Q: The target is the Fe/S biogenesis protein NfuA from Buchnera aphidicola subsp. Baizongia pistaciae.

Target sequence: MVSVSQSAQNYFLNLLKKQKYGTNIRVYVKYPGTPVAKCGVSYCYKDDVTRLDVAFTMNKFIVYVYKPHIPYLRESKIDINVEECNSQLTLIAPYANKCYFIKNNDLKRRVENFLNLNINPQLSAHGGKVDLMNITESGYLSLKFSGGCNGCSMVQKTLKEGIEKQILAKFSEFKGVYDITQHNRGNHSYY

Starting minibinder sequence: MIELEELKKEYLKMKDNPREFFIWLFDKDPENVYLSLVALAENGLMDKDTYDDYMELYVEYFEIYLEQ

Folding the sequences together gives this model.
Amino acid sequence: MVSVSQSAQNYFLNLLKKQKYGTNIRVYVKYPGTPVAKCGVSYCYKDDVTRLDVAFTMNKFIVYVYKPHIPYLRESKIDINVEECNSQLTLIAPYANKCYFIKNNDLKRRVENFLNLNINPQLSAHGGKVDLMNITESGYLSLKFSGGCNGCSMVQKTLKEGIEKQILAKFSEFKGVYDITQHNRGNHSYY
Amino acid sequence: MIELEELKKEYLKMKDNPREFFIWLFDKDPENVYLSLVALAENGLMDKDTYDDYMELYVEYFEIYLEQ
């Protein structure tokens, strides 16, 4: 989420007073995901807004962000440093240069991404879903199967084993998989 | 990042099935999906409508990846 300080909002509002009606602010990233990534601010004219923009409502104006830039602008902050001679706008974006995806795209997120892109579409055809709950210190994945895929049928057992093999083939970092769907052995819910 | 020539080759192979190419790309190099799509477009392999369609897929999959 992009945060804009009250003093920066006041600064932008004063700039917007000189613009055509309906003009707002855009926060952008140039060269996102590279070492030379740069964040900036520009006017966003009414005709420049597209369906791929997201609007963040401020008190008296809107900040638009092109949706594909959002991951690179996570935890960004816009502030203004007021000195006697000038005001200096600062924009800090810790994840503009791919550091967020690399540093925070840990094994858990990589597994979750694989499940959601490659596995869960297959499971939805059977009314099912799999979620990653945890990665143990010993290198095991804890998976929770839900919906139609958590039954006891031969088909569902074969499907679960196939999915577990795919995960382990994709991610050599792991020793195995726990299916925690059955964690309530004595009082197991049928689901 | 996937080398540009490999990226071009796989794109041309799968371009009739945009979701298939996107899933391949996101699986292969999830950290560089945005840059890879930009590279294909800048090298003349995608028109604007095709590029925008892929960016819609990027947004769809990114929203799933980001926890609410």
């Amino acid at each position: 989420m992009v945060s804009v300080s009250q003093s920066a909002q006041n600064y932008f509002l004063n700039l917007l007073k000189k613009q055509k009606y309906g003009t707002n602010i855009r926060v952008y990233v140039k060269y996102p995901g590279t070492p030379v990534a740069k964040c900036g601010v520009s006017y966003c004219y009414k005709d420049d807004v597209t369906r791929l923009d997201v609007a963040f409502t401020m008190n008296k104006f809107i900040v638009y962000v092109y949706k594909p830039h959002i991951p690179y602008l996570r935890e960004s902050k816009i502030d203004i440093n007021v000195e006697e001679c000038n005001s200096q706008l600062t924009l800090i974006a810790p994840y503009a240069n791919k550091c967020y995806f690399i540093k925070n795209n840990d094994l858990k997120r990589r597994v979750e991404n694989f499940l959601n892109l490659n596995i869960n579409p297959q499971l939805s055809a059977h009314g099912g879903k799999v979620d990653l709950m945890n990665i143990t210190e010993s290198g095991y994945l804890s998976l929770k199967f839900s919906g139609g895929c958590n039954g006891c049928s031969m088909v569902q057992k074969t499907l679960k084993e196939g999915i577990e093999k795919q995960i382990l083939a994709k991610f050599s970092e792991f020793k195995g998989v726990y299916d925690i769907t059955q964690h309530n052995r004595g009082n197991h819910s049928y689901y | 990042m996937i080398e540009l020539e490999e990226l071009k080759k796989e794109y041309l192979k799968m371009k009739d099935n945009p979701r298939e190419f996107f899933i391949w790309l996101f699986d292969k190099d999830p950290e560089n999906v945005y840059l890879s799509l930009v590279a294909l477009a800048e090298n003349g392999l995608m028109d604007k409508d095709t590029y925008d369609d892929y960016m819609e897929l990027y947004v769809e999959y990114f929203e799933i990846y980001l926890e609410q």

A: All the structures discussed here are computed models of binder and target together, so every binding outcome is a prediction rather than a measurement.

Q: The first step makes the replacement I23F in the binder's second helix. What happens?

A: It is predicted to be neutral. The model cannot place the binder reliably on the target with either isoleucine or phenylalanine here, so there are no dependable contacts to compare. The starting design stays.

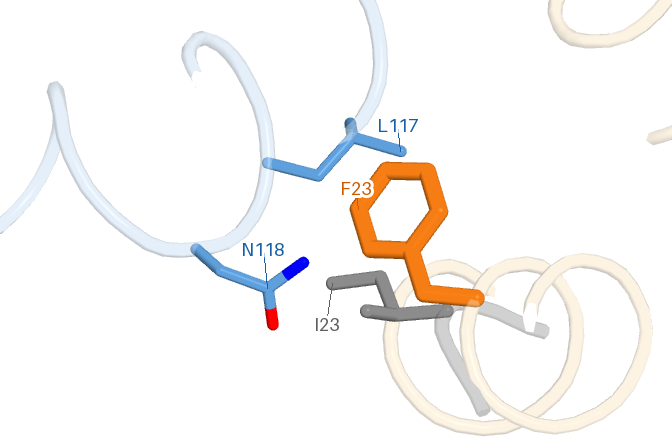
Binder replacement I23F near target L117 and N118, with the old side chain gray, the new one orange and target residues blue. Throughout, dashed lines are the polar contacts of just the one model drawn; the text goes by what most predictions agree on, which may be fewer bonds.

Q: What about E31P, in the loop after that helix?

A: Predicted binding is just as poor as before. Proline removes a negative charge and restricts the backbone, but the binder still has no well-defined position on the target, and the replacement is dropped.

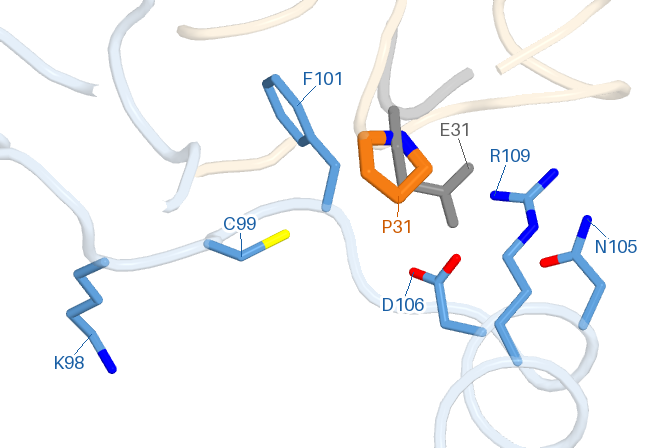
E31P in the binder, with target K98, C99, F101, N105, D106 and R109.

Q: And L45I, in the loop between the binder's third and fourth helices?

A: This design is far more likely to bind, by the model, and becomes the best design so far. It now takes up a defined position on the target. Yet I45 makes no consistent contact with the target, so the contacts do not explain the gain. Isoleucine branches closer to the backbone than leucine and may act indirectly, through the shape of the loop.

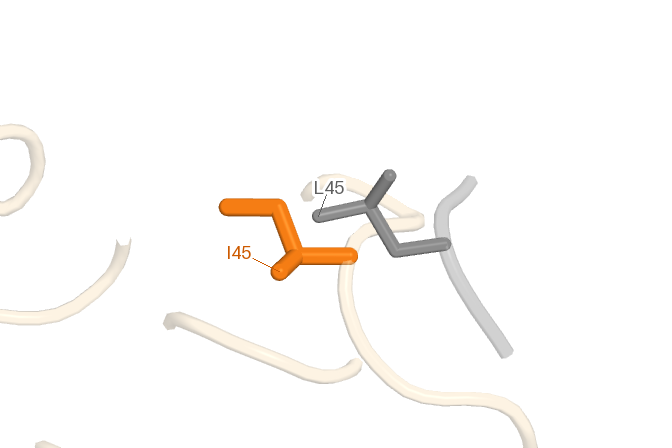
L45I in the binder, with no target residue close enough to be drawn.

Q: With I45 in place, what does E31Q do?

A: It is predicted to impair binding and is not kept. Binder E31 lies against target C99, I102 and K103, and forms hydrogen bonds with the backbones of F101 and K103. Glutamine keeps the contacts with C99, I102 and F101 but loses those with K103. Elsewhere, binder D27 loses its salt bridge to target R110, although the second helix gains contacts with target L117 and P121. Since glutamine is about the size of glutamate, the negative charge probably matters beside this basic part of the target.

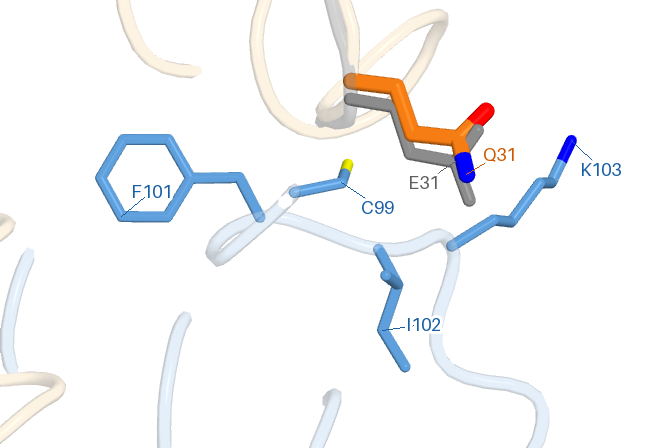
E31Q beside target C99, F101, I102 and K103.

Q: How does Y65D, in the binder's fourth helix, fare?

A: The design is predicted to bind far more weakly, so tyrosine stays. Its ring rests against target F101, whereas with aspartate the binder has no reliable placement. A short, charged side chain is presumably a poor partner for that aromatic surface.

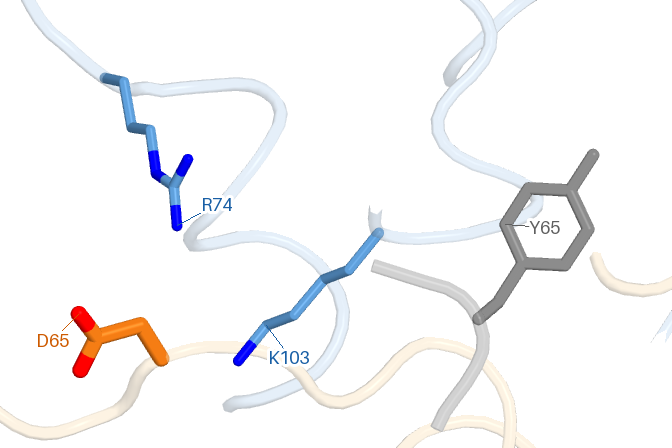
Y65D with target R74 and K103, the old binder superimposed on the new pose.

Q: The next step pairs V59Q with Y61I in the same helix. What is the result?

A: Together they are predicted to be strongly deleterious, and neither is kept. Binder V59 sits against target K67 and P68, and binder Y61 against target L117. After the replacements, the model finds no convincing arrangement of the complex. Making one position polar and removing the other's ring could each disturb packing, but their effects cannot be separated.

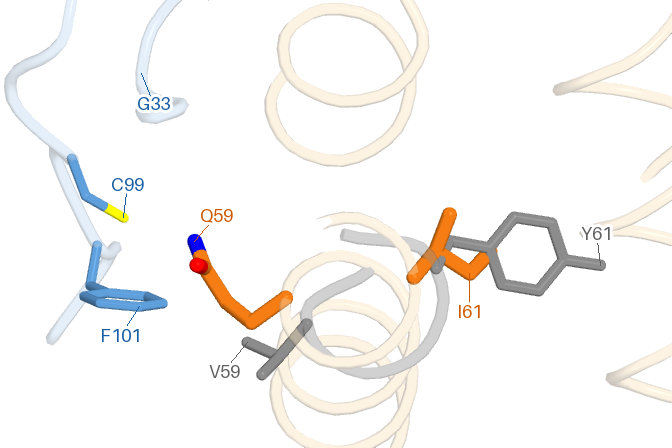
V59Q and Y61I with target G33, C99 and F101, the old binder overlaid on the new pose.

Q: What about E31K together with Y34H, in the third helix?

A: This pair makes the design much less likely to bind, by the model, and is discarded. Beforehand, binder E31 engages the target loop from C99 to K103, while binder Y34 touches target P32 and H69 and hydrogen-bonds to the latter. Afterward, the binder's position is uncertain. This step alone cannot say whether the reversed charge or the smaller ring is responsible.

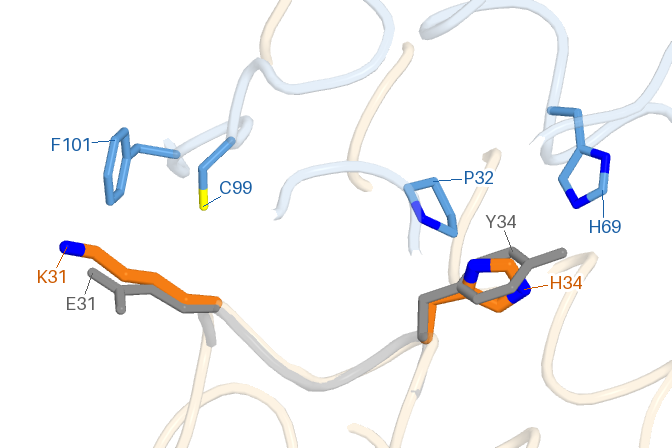
E31K and Y34H with target P32, H69, C99 and F101, the old binder superimposed on the new pose.

Q: And E31K by itself?

A: It too is predicted to bind far worse, so E31 stays. Lysine here is enough to cost the binder its defined placement, which leaves the effect of Y34H unknown. Glutamate, glutamine and lysine now fall in order from negative through neutral to positive, suggesting that the surroundings of target K103 favor an acidic partner.

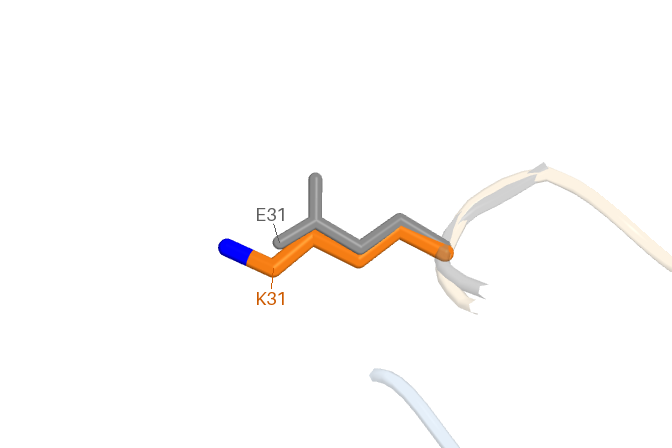
E31K, with the old binder overlaid on the new pose and no target residue near enough to draw.

Q: What does R19Y do in the binder's second helix?

A: It is predicted to impair binding severely, and arginine is retained. Binder R19 only grazes target L117 and N118, yet with tyrosine the model cannot settle on a complex. Such light contacts do not account for so large an effect.

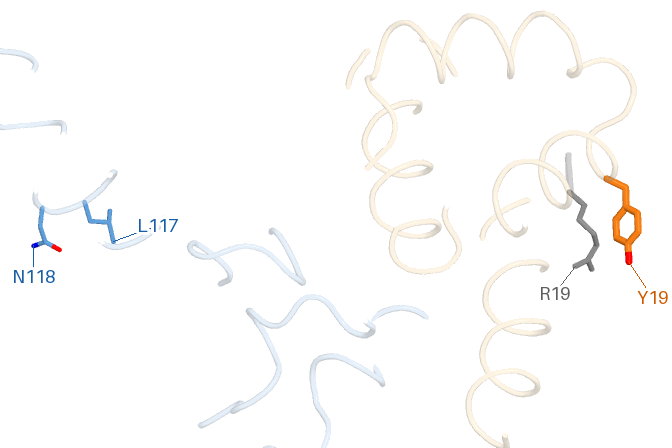
R19Y next to target L117 and N118.

Q: How do Y58M and F62Y fare together in the fourth helix?

A: The pair is predicted to be highly deleterious and is left behind. Binder Y58 hydrogen-bonds to target Y72 and leans on F101, while binder F62 nestles against target P71, Y100 and F101. The variant has no trustworthy placement. Methionine lacks the ring and hydroxyl of Y58, and tyrosine at 62 adds a hydroxyl that needs room, so either could be responsible.

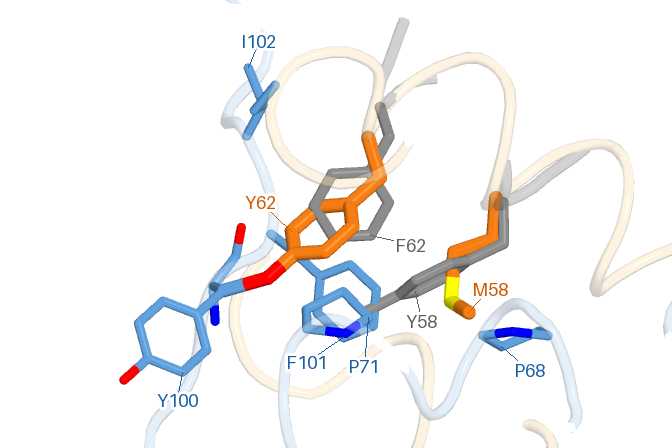
Y58M and F62Y with target P68, P71, Y100, F101 and I102, the old binder superimposed on the new pose.

Q: What about the loop replacement P30A combined with F62Q?

A: This design is predicted to bind far more tightly and becomes the best design so far. Binder Q62 keeps the contacts with target P71 and F101, gives up Y100, and adds a hydrogen bond to the backbone of P68, which a phenylalanine side chain cannot make. In the loop, binder P30 lies against target F101 and K103, whereas alanine only brushes F101.

The wider interface shifts too. Binder R19, Y58 and Y61 gain contacts with target P121, P68 and F101, respectively, while binder D27 loses target R110 and K170, and binder E31 loses its backbone hydrogen bond with target F101. The new hydrogen bond and a more flexible loop are both plausible causes, and neither replacement can take the credit alone.

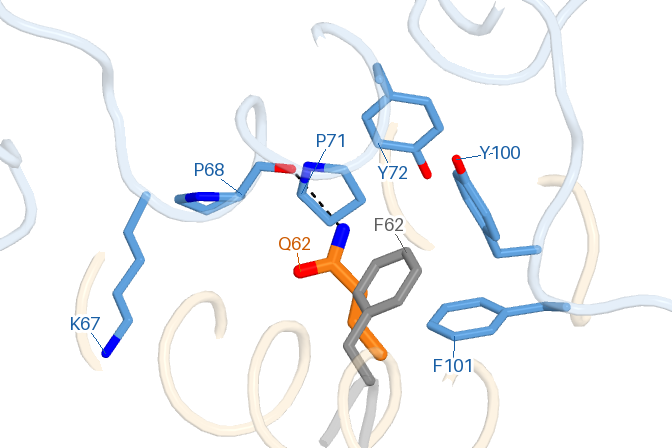
F62Q among target K67, P68, P71, Y72, Y100 and F101.

Q: Building on that design, what does D49E do in the fourth helix?

A: It is predicted to be about neutral, so D49 stays. Both residues hydrogen-bond to target R51 through their own backbone, but only aspartate also forms a salt bridge with it here. Losing that bridge appears to cost little, perhaps because the negative charge remains nearby.

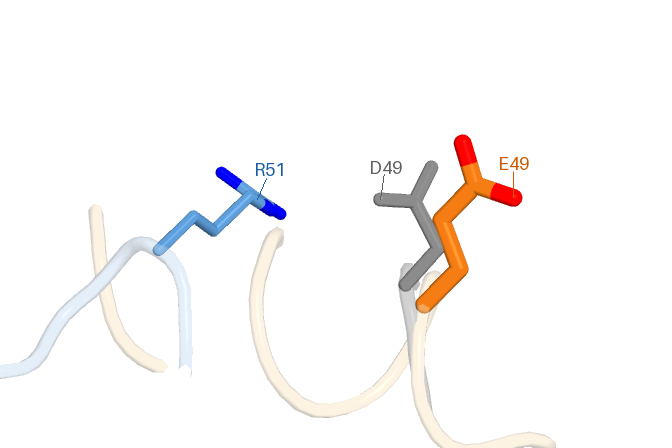
D49E beside target R51.

Q: And Y65W?

A: With tryptophan the design is predicted to bind much worse, and it is not kept. Binder Y65 now touches target F101 and N113 and hydrogen-bonds to N113. Tryptophan also reaches target Y100, I102 and L117, but trades that bond for one to the backbone of Y100. Elsewhere, binder F26 and D27 gain bonds to target K103, while binder R19 and D49 lose their hydrogen bonds to target L117 and R51. The larger ring may shift the whole binder, so broader local contact need not mean a better fit.

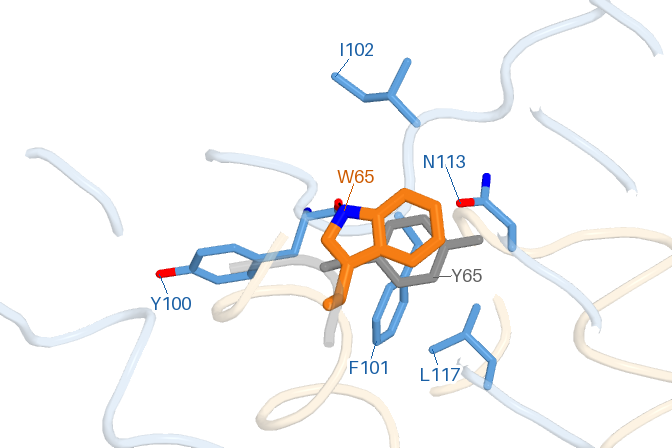
Y65W with target Y100, F101, I102, N113 and L117.

Q: What comes of Y58F with Q62L?

A: The pair is predicted to impair binding and is dropped. Binder F58 still touches target Y72 and F101, but has no hydroxyl to bond with Y72. Binder L62 contacts target P71, Y72, Y100 and F101, but loses the hydrogen bond to the backbone of P68. The bond from binder Y65 to target N113 also disappears. This ring-rich patch seems to reward well-placed polar groups, although neither replacement is isolated.

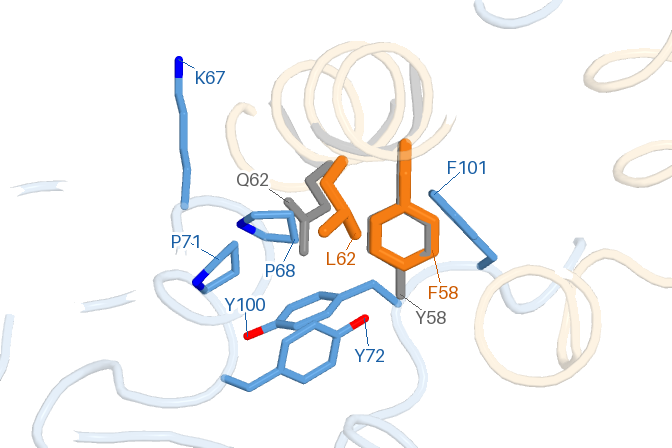
Y58F and Q62L with target K67, P68, P71, Y72, Y100 and F101.

Q: How about I64K, toward the end of the fourth helix?

A: The design becomes less likely to bind, by the model, so isoleucine stays. Binder I64 rests against target N116 and L117, whereas lysine finds no lasting contact. Binder R19 also loses its hold on target L117 and P121, despite new contacts elsewhere with target F101 and K103. Target L117 probably prefers a compact nonpolar neighbor to a flexible, charged one.

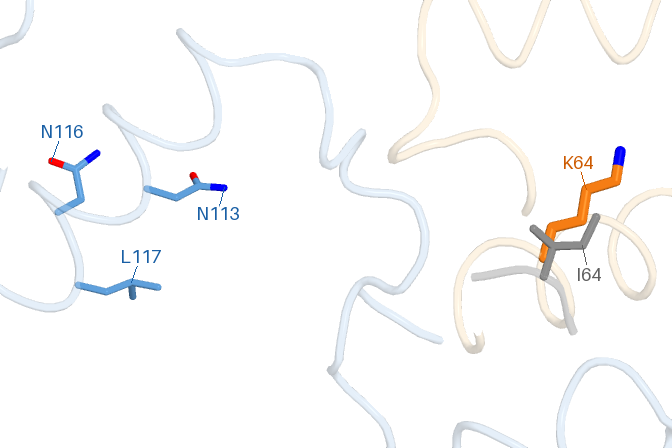
I64K near target N113, N116 and L117.

Q: What does D52L do, earlier in that helix?

A: It is predicted to improve binding, and this becomes the best design so far. Binder D52 touches the target's L52 and hydrogen-bonds to target Y66. The new leucine lies against both R51 and L52 of the target, and binder Y51 takes over the hydrogen bond to Y66. The likely benefit is added nonpolar packing without leaving target Y66 unpartnered.

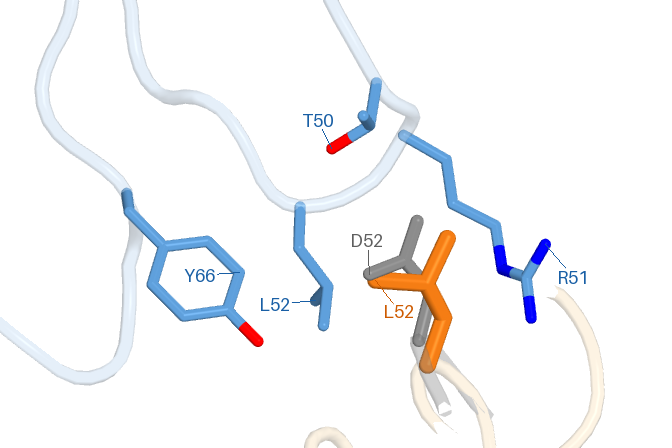
D52L in the binder, with target T50, R51, L52 and Y66.

Q: On that background, what about D49E together with Y61Q?

A: This variant is predicted to bind more weakly and is not carried forward. Binder E49 keeps both the hydrogen bond and the salt bridge to target R51. Binder Q61 still touches target F101 and L117, but lacks the tyrosine's hydrogen bond to N118. Among other shifts, binder I23 moves from target N118 to L117, and binder L35 loses target Y31. Since D49E alone is about neutral in an earlier design, Y61Q is the likelier cause.

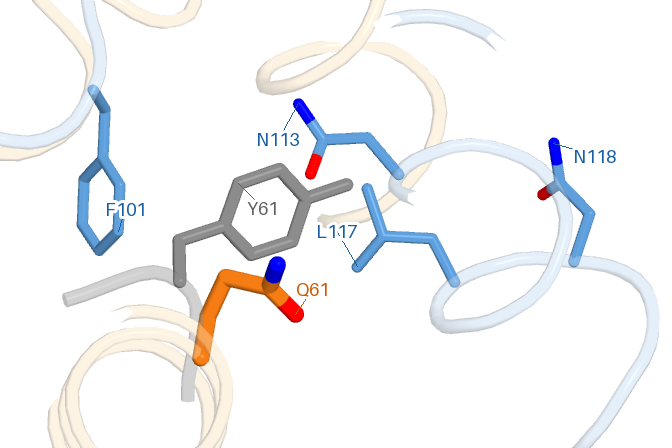
Y61Q with target F101, N113, L117 and N118.

Q: And L35M, in the binder's third helix?

A: Predicted binding is essentially unchanged, so leucine stays. Both side chains lie against target Y31, which seems to accept either of these similarly sized nonpolar groups.

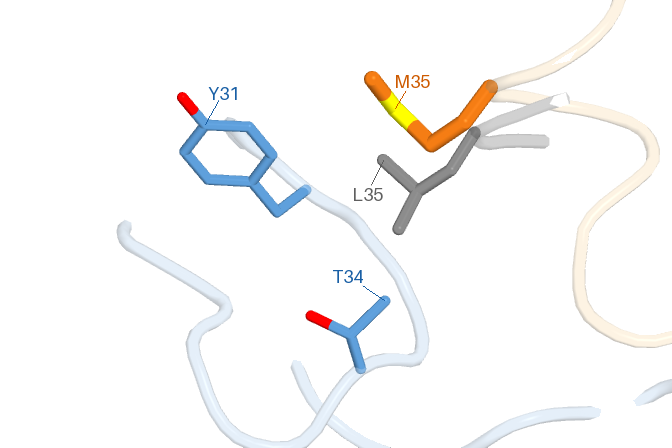
L35M beside target Y31 and T34.

Q: Which design is best overall?

A: It is the one carrying P30A, L45I, D52L and F62Q. It is predicted to bind far better than the starting design, and its interface is modeled with confidence.

Final sequence: MIELEELKKEYLKMKDNPREFFIWLFDKDAENVYLSLVALAENGIMDKDTYLDYMELYVEYQEIYLEQ

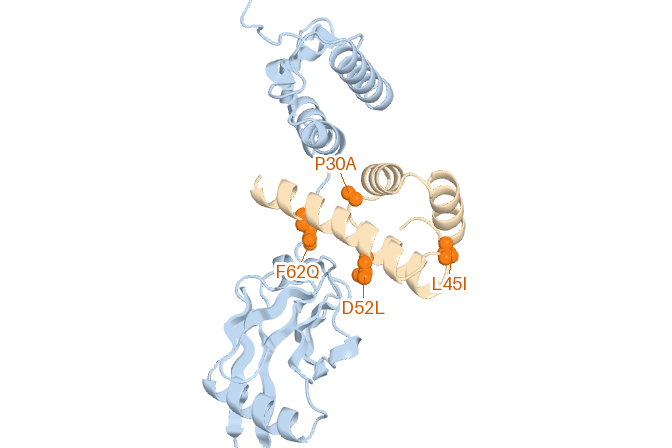
The whole final complex, with the target pale blue, the binder pale orange and the side chains that differ from the start as orange spheres.

Q: What does this target want from a binder?

A: The predictions favor a fourth helix that combines packing with specific hydrogen bonds. Binder Y58, Y61 and Y65 gather around target F101 while bonding to target Y72, N118 and N113, respectively, and binder Q62 bonds to the backbone of target P68. Nonpolar side chains suit binder position 52, against target R51 and L52, and position 64, against target L117. Binder M55 and V59 cover target P68, and the binder's acidic D49, D53 and E56 pair with target R51.

Outside that helix, the predictions favor arginine at binder position 19, glutamate at 31 and isoleucine at 45, the last apparently acting indirectly. Binder A30 and Q62 are supported as a pair. Binder Y34 bonds to target H69, and position 35 accepts leucine or methionine.

They disfavor removing or reversing the charge at binder position 31, tyrosine at 19, lysine at 64, and either aspartate or tryptophan at 65. Every design that gives up binder Y58 or Y61 is also predicted to bind worse, though that evidence comes only from paired replacements.